Scientist: The target is the molybdopterin synthase catalytic subunit from Verrucomicrobiota.

Target sequence: MANPVCEVLVTDAQLNAPENRVDPAAGARIDFHGIVRGSEDGREIEGIDYEAHWKMAEHQLREIAEQAIIQFELRSVIIHHRIGFVAVGEPSLFMRVISAHRQAAFQASRWIVDELKKKVPIWKRPRFKIRNDMPGSAPPATALAPTTVNELG

Starting minibinder: NDLEELVRKLFSEDKAKKILKKLKRDEKIIEDYAKGSDIDKEEFEEDLEDFEQFLFRHLKVEIGSKYDDKIKEVTKNFVERMKKIGEEIFKKK

Modelled complex:
Amino acid sequence: MANPVCEVLVTDAQLNAPENRVDPAAGARIDFHGIVRGSEDGREIEGIDYEAHWKMAEHQLREIAEQAIIQFELRSVIIHHRIGFVAVGEPSLFMRVISAHRQAAFQASRWIVDELKKKVPIWKRPRFKIRNDMPGSAPPATALAPTTVNELG
Amino acid sequence: NDLEELVRKLFSEDKAKKILKKLKRDEKIIEDYAKGSDIDKEEFEEDLEDFEQFLFRHLKVEIGSKYDDKIKEVTKNFVERMKKIGEEIFKKK
């Protein structure tokens, strides 16, 4: 019997979907991309600075992936999370689940994303746009570093 | 517990609830890490020192920069608590 594929990664590199290997027993694959949106709490952002304790984050990602394999009888789980600055429109999260049938893949993908939000010590800090309406003048001095105005939970 | 009492003493009810929710989540994460990782007690305590700075920055963002002294007191006590929990975990490993 082939062992389930379990691949987790915390990285500062750009995320790319891994090449998929053919599995004759797999009837379902879901690829999920968490994409940075252009606004946070009604304010425009340039992107998000993701911070993590890398060792603890990778550990929790692995725990979640391994639990998902057992709970949903998955054939493959890949979870990659990007750390550092991630610009609007770029993915900060890639997740792939592969199972024999579609119901397990859908259930697992939702469950994994929910668990990531609860348990993985990755924080995001939006980088809000600073408007400069008079080019050629000194850039506006920002009294405070860009900060998030949101609830963390 | 003593940490919960400290947080409620230092902050308003609304801020204390947010802080305590985060600390309870982080405590569970760190316990799972200590139990499940192939690390020893010394490595764990080094990781806690790194985590203390990480926690300080995130509480400062969530609560506000004018609370730095109170936040530092909370993060120091949180790490001290986690060290005691770690002592029990690493005795069994």
């Amino acid at each position: 019997m082939a062992n389930p594929v379990c691949e987790v990664l915390v990285t500062d590199a750009q995320l790319n979907a891994p090449e998929n290997r053919v599995d004759p027993a797999a009837g379902a694959r879901i690829d999920f991309h968490g994409i940075v949106r252009g606004s946070e709490d009604g304010r425009e952002i340039e992107g998000i600075d993701y911070e993590a304790h890398w060792k603890m984050a990778e550990h929790q990602l692995r725990e979640i992936a391994e639990q998902a394999i057992i709970q949903f009888e998955l054939r493959s789980v890949i979870i990659h999370h990007r750390i550092g600055f991630v610009a609007v429109g770029e993915p900060s999260l890639f997740m792939r689940v592969i199972s024999a049938h579609r119901q397990a893949a859908f259930q697992a993908s939702r469950w994994i994303v929910d668990e990531l939000k609860k348990k993985v010590p990755i924080w995001k800090r939006p980088r809000f746009k600073i408007r400069n309406d008079m080019p050629g003048s000194a850039p506006p001095a920002t009294a405070l570093a860009p900060t998030t105005v949101n609830e963390l939970g | 517990n003593d940490l919960e009492e400290l947080v409620r003493k230092l902050f308003s009810e609304d801020k204390a609830k947010k802080i305590l929710k985060k600390l309870k989540r982080d405590e569970k994460i760190i316990e799972d890490y200590a139990k499940g990782s192939d690390i020893d007690k010394e490595e764990f305590e080094e990781d806690l020192e790194d985590f203390e700075q990480f926690l300080f920055r995130h509480l400062k963002v969530e609560i506000g920069s004018k609370y730095d002294d109170k936040i530092k007191e909370v993060t120091k006590n949180f790490v001290e608590r986690m060290k005691k929990i770690g002592e029990e975990i690493f005795k069994k490993k």

Colleague: All structures and outcomes here reflect a prediction model's view of the interface rather than laboratory measurement.

Scientist: What do the binder mutations R25K and V61T do in the first trial?

Colleague: They are predicted to be neutral, so the starting sequence remains the working design. On helix 2, Arg25 hydrogen-bonds to the target backbone at Lys118 and Val120, while lysine reaches that of Lys117. On helix 3, threonine sits closer to target Arg125 than valine does, but binder His58 loses its hydrogen bond to target Glu51. These changes may cancel out.

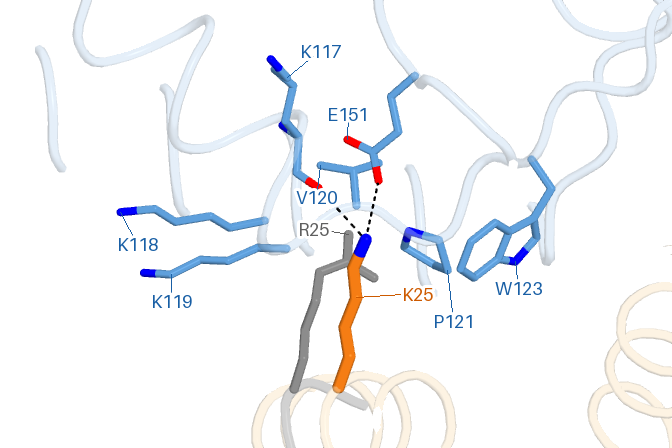
R25K near target Lys117, Lys118 and Val120, with the old side chain gray, the new one orange and target residues blue. Only one of the repeated predictions is pictured each time, with dashes for its possible hydrogen bonds; the text follows the consensus of the predictions, so the two can differ.

Scientist: How about I29G with F54K?

Colleague: That ranks worse and is dropped. Ile29, on helix 2, lies against target Gln60, Lys119 and Pro121, and glycine gives up nearly all of that. On helix 3, lysine keeps Phe54's contact with target Ala52 but trades Glu51 for Trp123. Lost hydrophobic surface could explain the result, as could glycine loosening the helix.

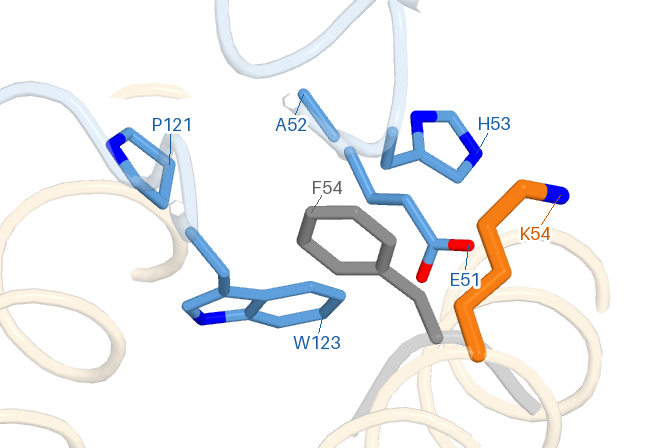
F54K beside target Glu51, Ala52 and Trp123.

Scientist: And V61Y with E62N, on helix 3?

Colleague: The calculation favors them, and both enter the working design. Val61 only grazes the target, whereas tyrosine rests against its Arg125 and Ala143. An aromatic ring suits arginine's flat charged group, which may outweigh the loss of binder His58's hydrogen bond. Position 62 makes no lasting contact either way, though its contribution can't be separated.

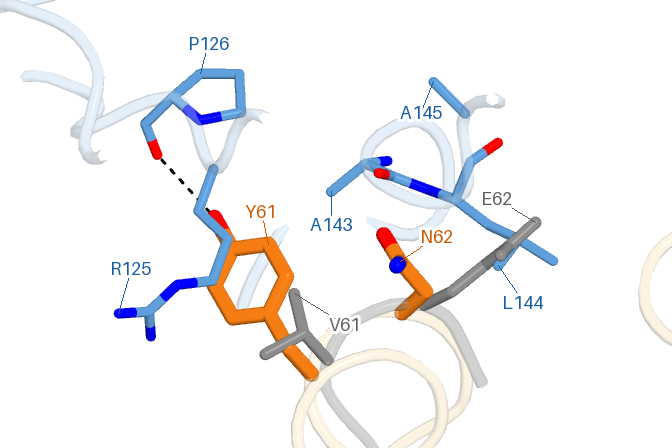
V61Y and E62N near target Arg125 and Ala143, with the old binder laid onto the new pose.

Scientist: What happens with Y33E and D47L?

Colleague: They rank far worse, and the binder settles differently. Tyr33, on helix 2, covers target Lys55, Met56 and His59, but glutamate holds only His59. On helix 3, leucine touches target His53 and Met56 but loses Asp47's salt bridge to Lys55 and backbone hydrogen bond to His53. Either loss could matter, and neither mutation stays.

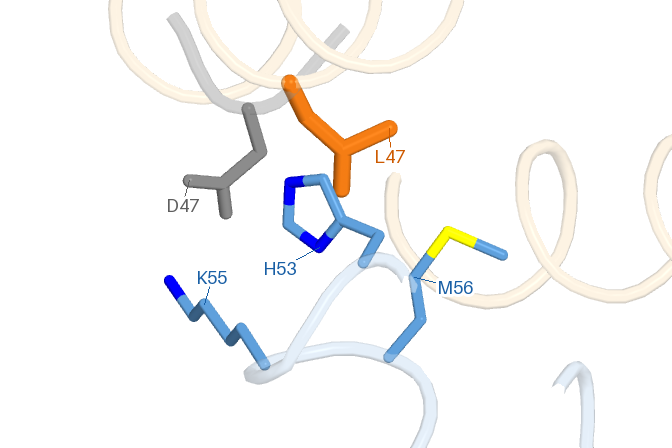
D47L beside target His53, Lys55 and Met56.

Scientist: What about Y33G with R57Q?

Colleague: The pair is strongly disfavored and discarded. No reliable placement of the binder emerges, so the new contacts are unknown. Glycine removes the ring covering target Met56, and glutamine removes the charge that Arg57, on helix 3, pairs with target Glu51.

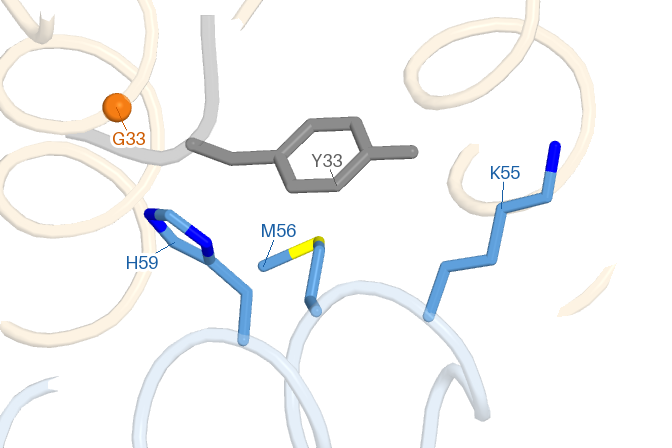
Y33G with target Lys55, Met56 and His59.

Scientist: Next, K18F and D26Y on helix 2?

Colleague: These are predicted to be beneficial and join the working design. Asp26 has no consistent partner, but tyrosine lies against target Pro121, and aromatic faces pair well with proline rings. That is the likelier explanation, since position 18 stays clear of the target, but neither mutation is tested alone.

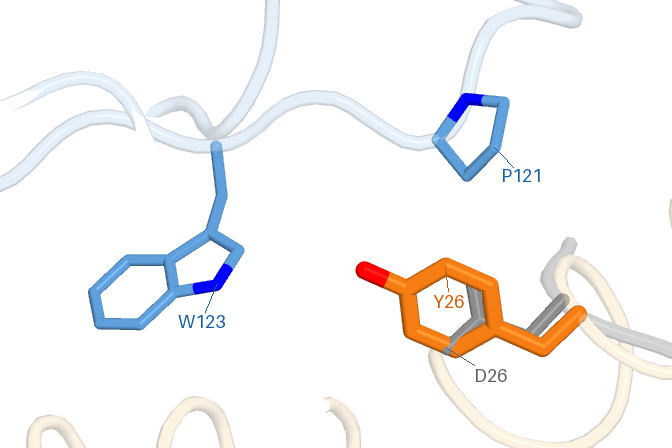
D26Y near target Pro121 and Trp123.

Scientist: How do F18Y and Y33D fare?

Colleague: They rank far worse and are rejected, with the binder's position too uncertain to interpret. Phe18 has no regular target contact to lose, so suspicion falls on aspartate, a short, charged substitute for the ring against target Met56 and His59.

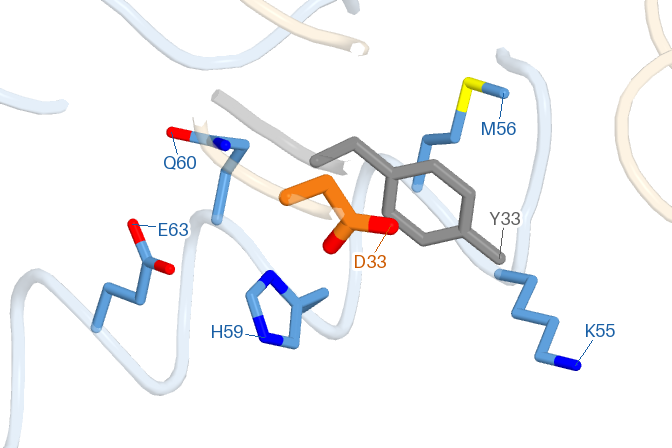
Y33D with target Met56 and His59.

Scientist: And R25W with Y33I?

Colleague: Strongly deleterious, by the prediction, so the working design stands. Tryptophan exchanges Arg25's hydrogen bonds to the target backbone for contact with Pro121. Isoleucine still touches target Met56 and His59, but the binder moves, and its Ile29 loses a backbone hydrogen bond to target Gln60. Hydrophobicity alone may not suffice at 33, or tryptophan may be too bulky at 25.

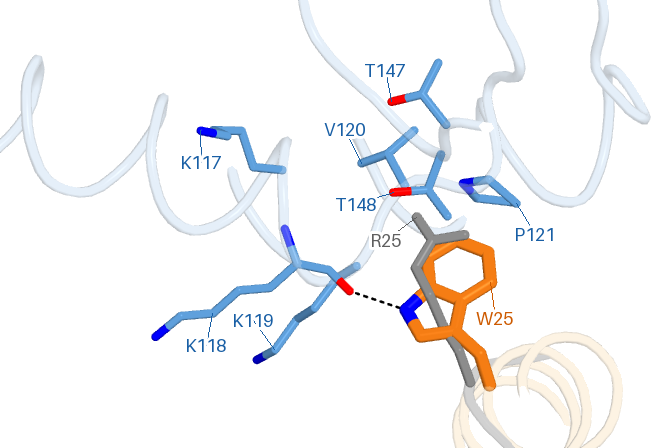
R25W near target Lys118, Val120 and Pro121.

Scientist: What do F54M and R57Y do?

Colleague: The calculation strongly disfavors them, and both are left behind. Phe54 now spans target Ala52, Pro121 and Trp123, while methionine reaches only Ala52 and His53. Tyr57 gives up the salt bridge to target Glu51 and merely brushes Arg125. Helix 3 thus loses both ring contacts and charge pairing, a plausible cause.

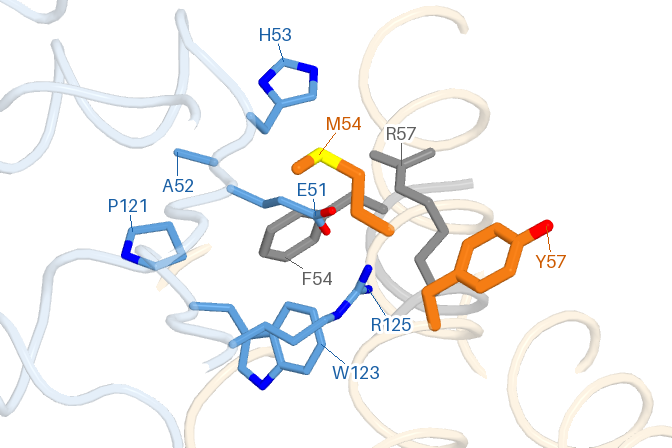
F54M and R57Y near target Glu51, Ala52, Pro121 and Trp123.

Scientist: What about D50N and Y61L?

Colleague: They rank much worse and aren't kept. Position 50, on helix 3, only skims target His53 with either residue. Tyr61 now touches target Trp123 as well as Arg125, but leucine keeps only Arg125, and binder Phe54 slips off target Pro121. The missing ring seems the main suspect, though the lost charge could contribute.

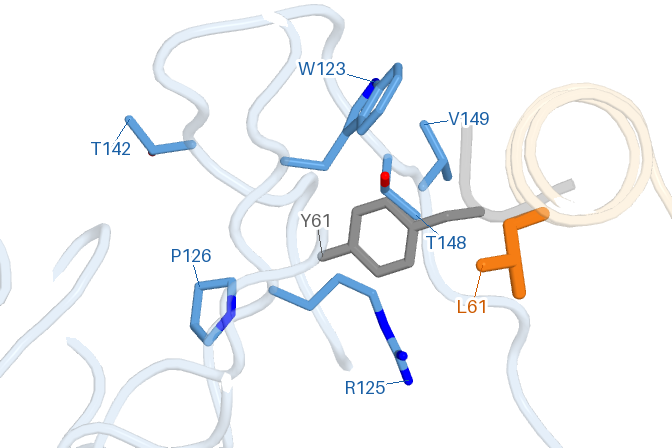
Y61L beside target Trp123 and Arg125.

Scientist: And Y26H with Y61M?

Colleague: That pair is predicted to be strongly deleterious and is set aside. The smaller, more polar histidine scarcely reaches target Pro121. Methionine, like leucine, keeps target Arg125 but misses Trp123, suggesting that position 61 needs a broad ring to span both.

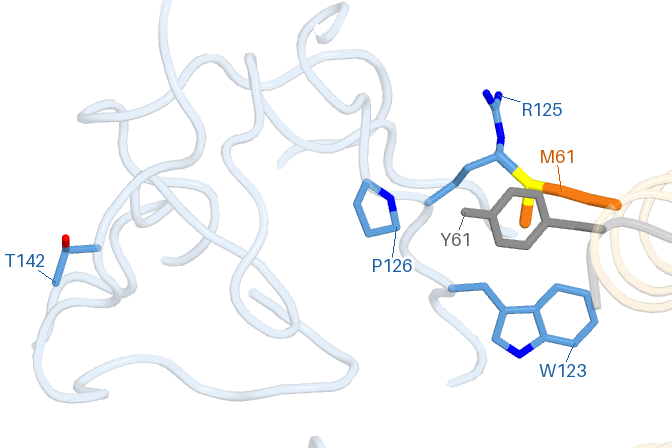
Y61M beside target Trp123 and Arg125.

Scientist: How do I29Y and D47E turn out?

Colleague: They rank far worse, leaving the working design unchanged. Tyr29 hydrogen-bonds to the target backbone at Met56 and Ala57, but loses isoleucine's Lys119 contact and backbone bond to Gln60. Glu47 preserves the salt bridge to target Lys55 and adds a hydrogen bond to His53. Although binder Phe54 leaves target Pro121, the contacts don't readily explain so large a drop.

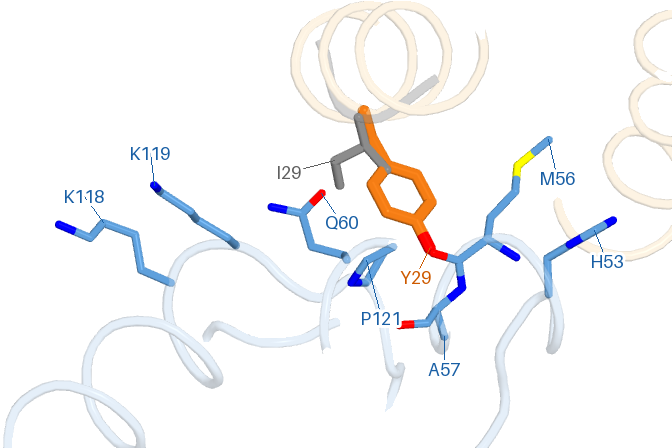
I29Y among target Met56, Ala57, Gln60 and Pro121.

Scientist: What about R25F with H58R?

Colleague: These rank better and are carried into the working design. Phenylalanine gives up Arg25's backbone partners to lie against target Lys119 and Pro121. On helix 3, arginine keeps His58's contact with target Trp123, whose ring suits a positive neighbor. Binder Asp32 and Ser37 gain hydrogen bonds to target His59, and Asp32 also to Gln60, while Ile29 loses its own. The gain may come from either mutation or this rearrangement.

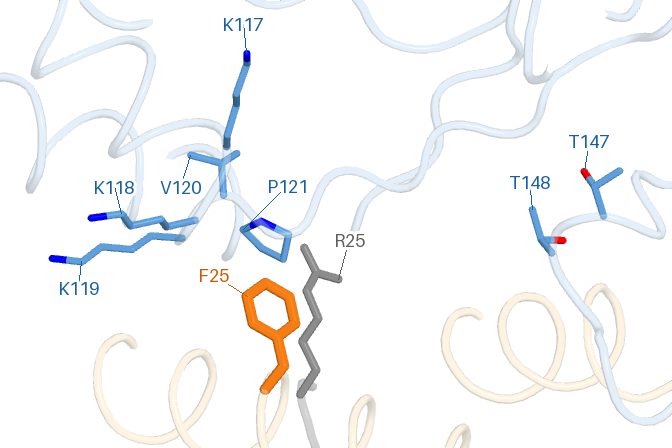
R25F beside target Lys119 and Pro121.

Scientist: And F51T with R57K?

Colleague: They are disfavored and not adopted. Phe51, on helix 3, nestles against target His53 and Met56, which the small threonine hardly reaches. Lys57 keeps the salt bridge to target Glu51 and touches Trp123, but approaches the positive Arg125. Lost packing or repulsion may outweigh the binder's new bonds to target Glu151.

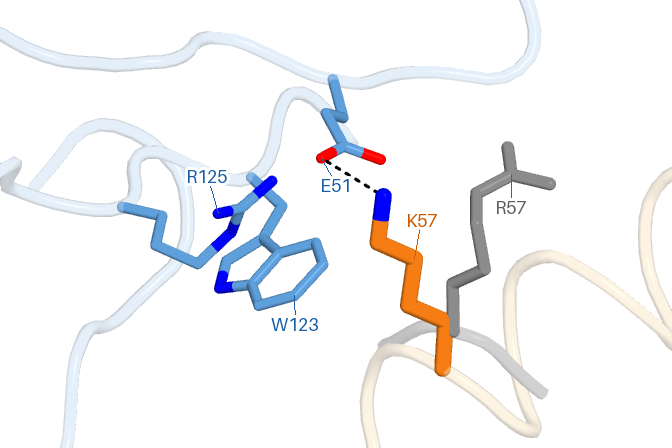
R57K among target Glu51, Trp123 and Arg125.

Scientist: What if R57K comes with F51N?

Colleague: That ranks far worse than the working design and is dropped. Lysine makes the same contacts, so the steeper fall points to position 51. Asparagine still touches target His53 and Met56, but its polar amide probably suits methionine poorly, and binder Phe54 loses target Trp123.

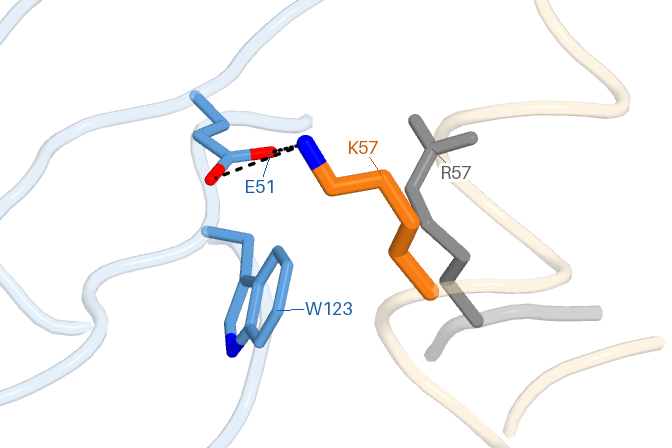
R57K near target Glu51 and Trp123.

Scientist: Which design is best overall?

Colleague: The one combining K18F, R25F, D26Y, H58R, V61Y and E62N. It ranks far better than the start, with a confidently predicted interface.

Final sequence: NDLEELVRKLFSEDKAKFILKKLKFYEKIIEDYAKGSDIDKEEFEEDLEDFEQFLFRRLKYNIGSKYDDKIKEVTKNFVERMKKIGEEIFKKK

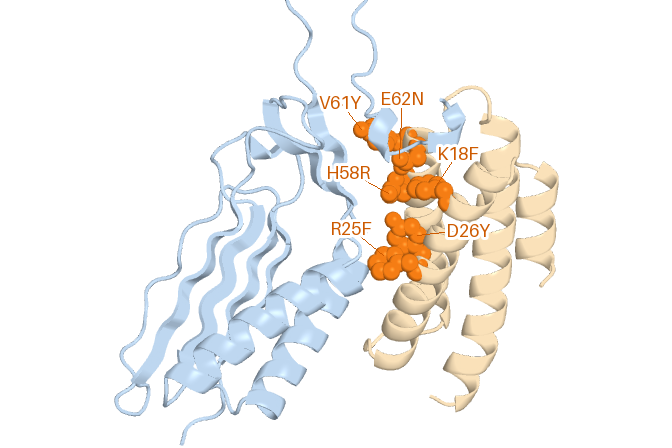
The final complex, with the target pale blue, the binder pale orange and side chains that differ from the start as orange spheres.

Scientist: So what does this target want from a binder?

Colleague: With the caution that every mutation comes paired, the predictions favor aromatic rings over its exposed nonpolar surfaces. On helix 2, that means Phe25 and Tyr26, alongside Ile29, at target Pro121, and Tyr33 over target Met56 and His59. On helix 3, it means Phe51 at target His53 and Met56, with Phe54 and Tyr61, joined by Arg58, around target Trp123.

They also favor matched charges, binder Asp47 with target Lys55 and binder Arg57 with target Glu51. They disfavor designs that replace Tyr33, put small polar residues at 51, or swap the rings at 54 and 61 for flexible chains. Bulk alone isn't enough, since designs with Trp25, Tyr29 or Tyr57 all rank far worse.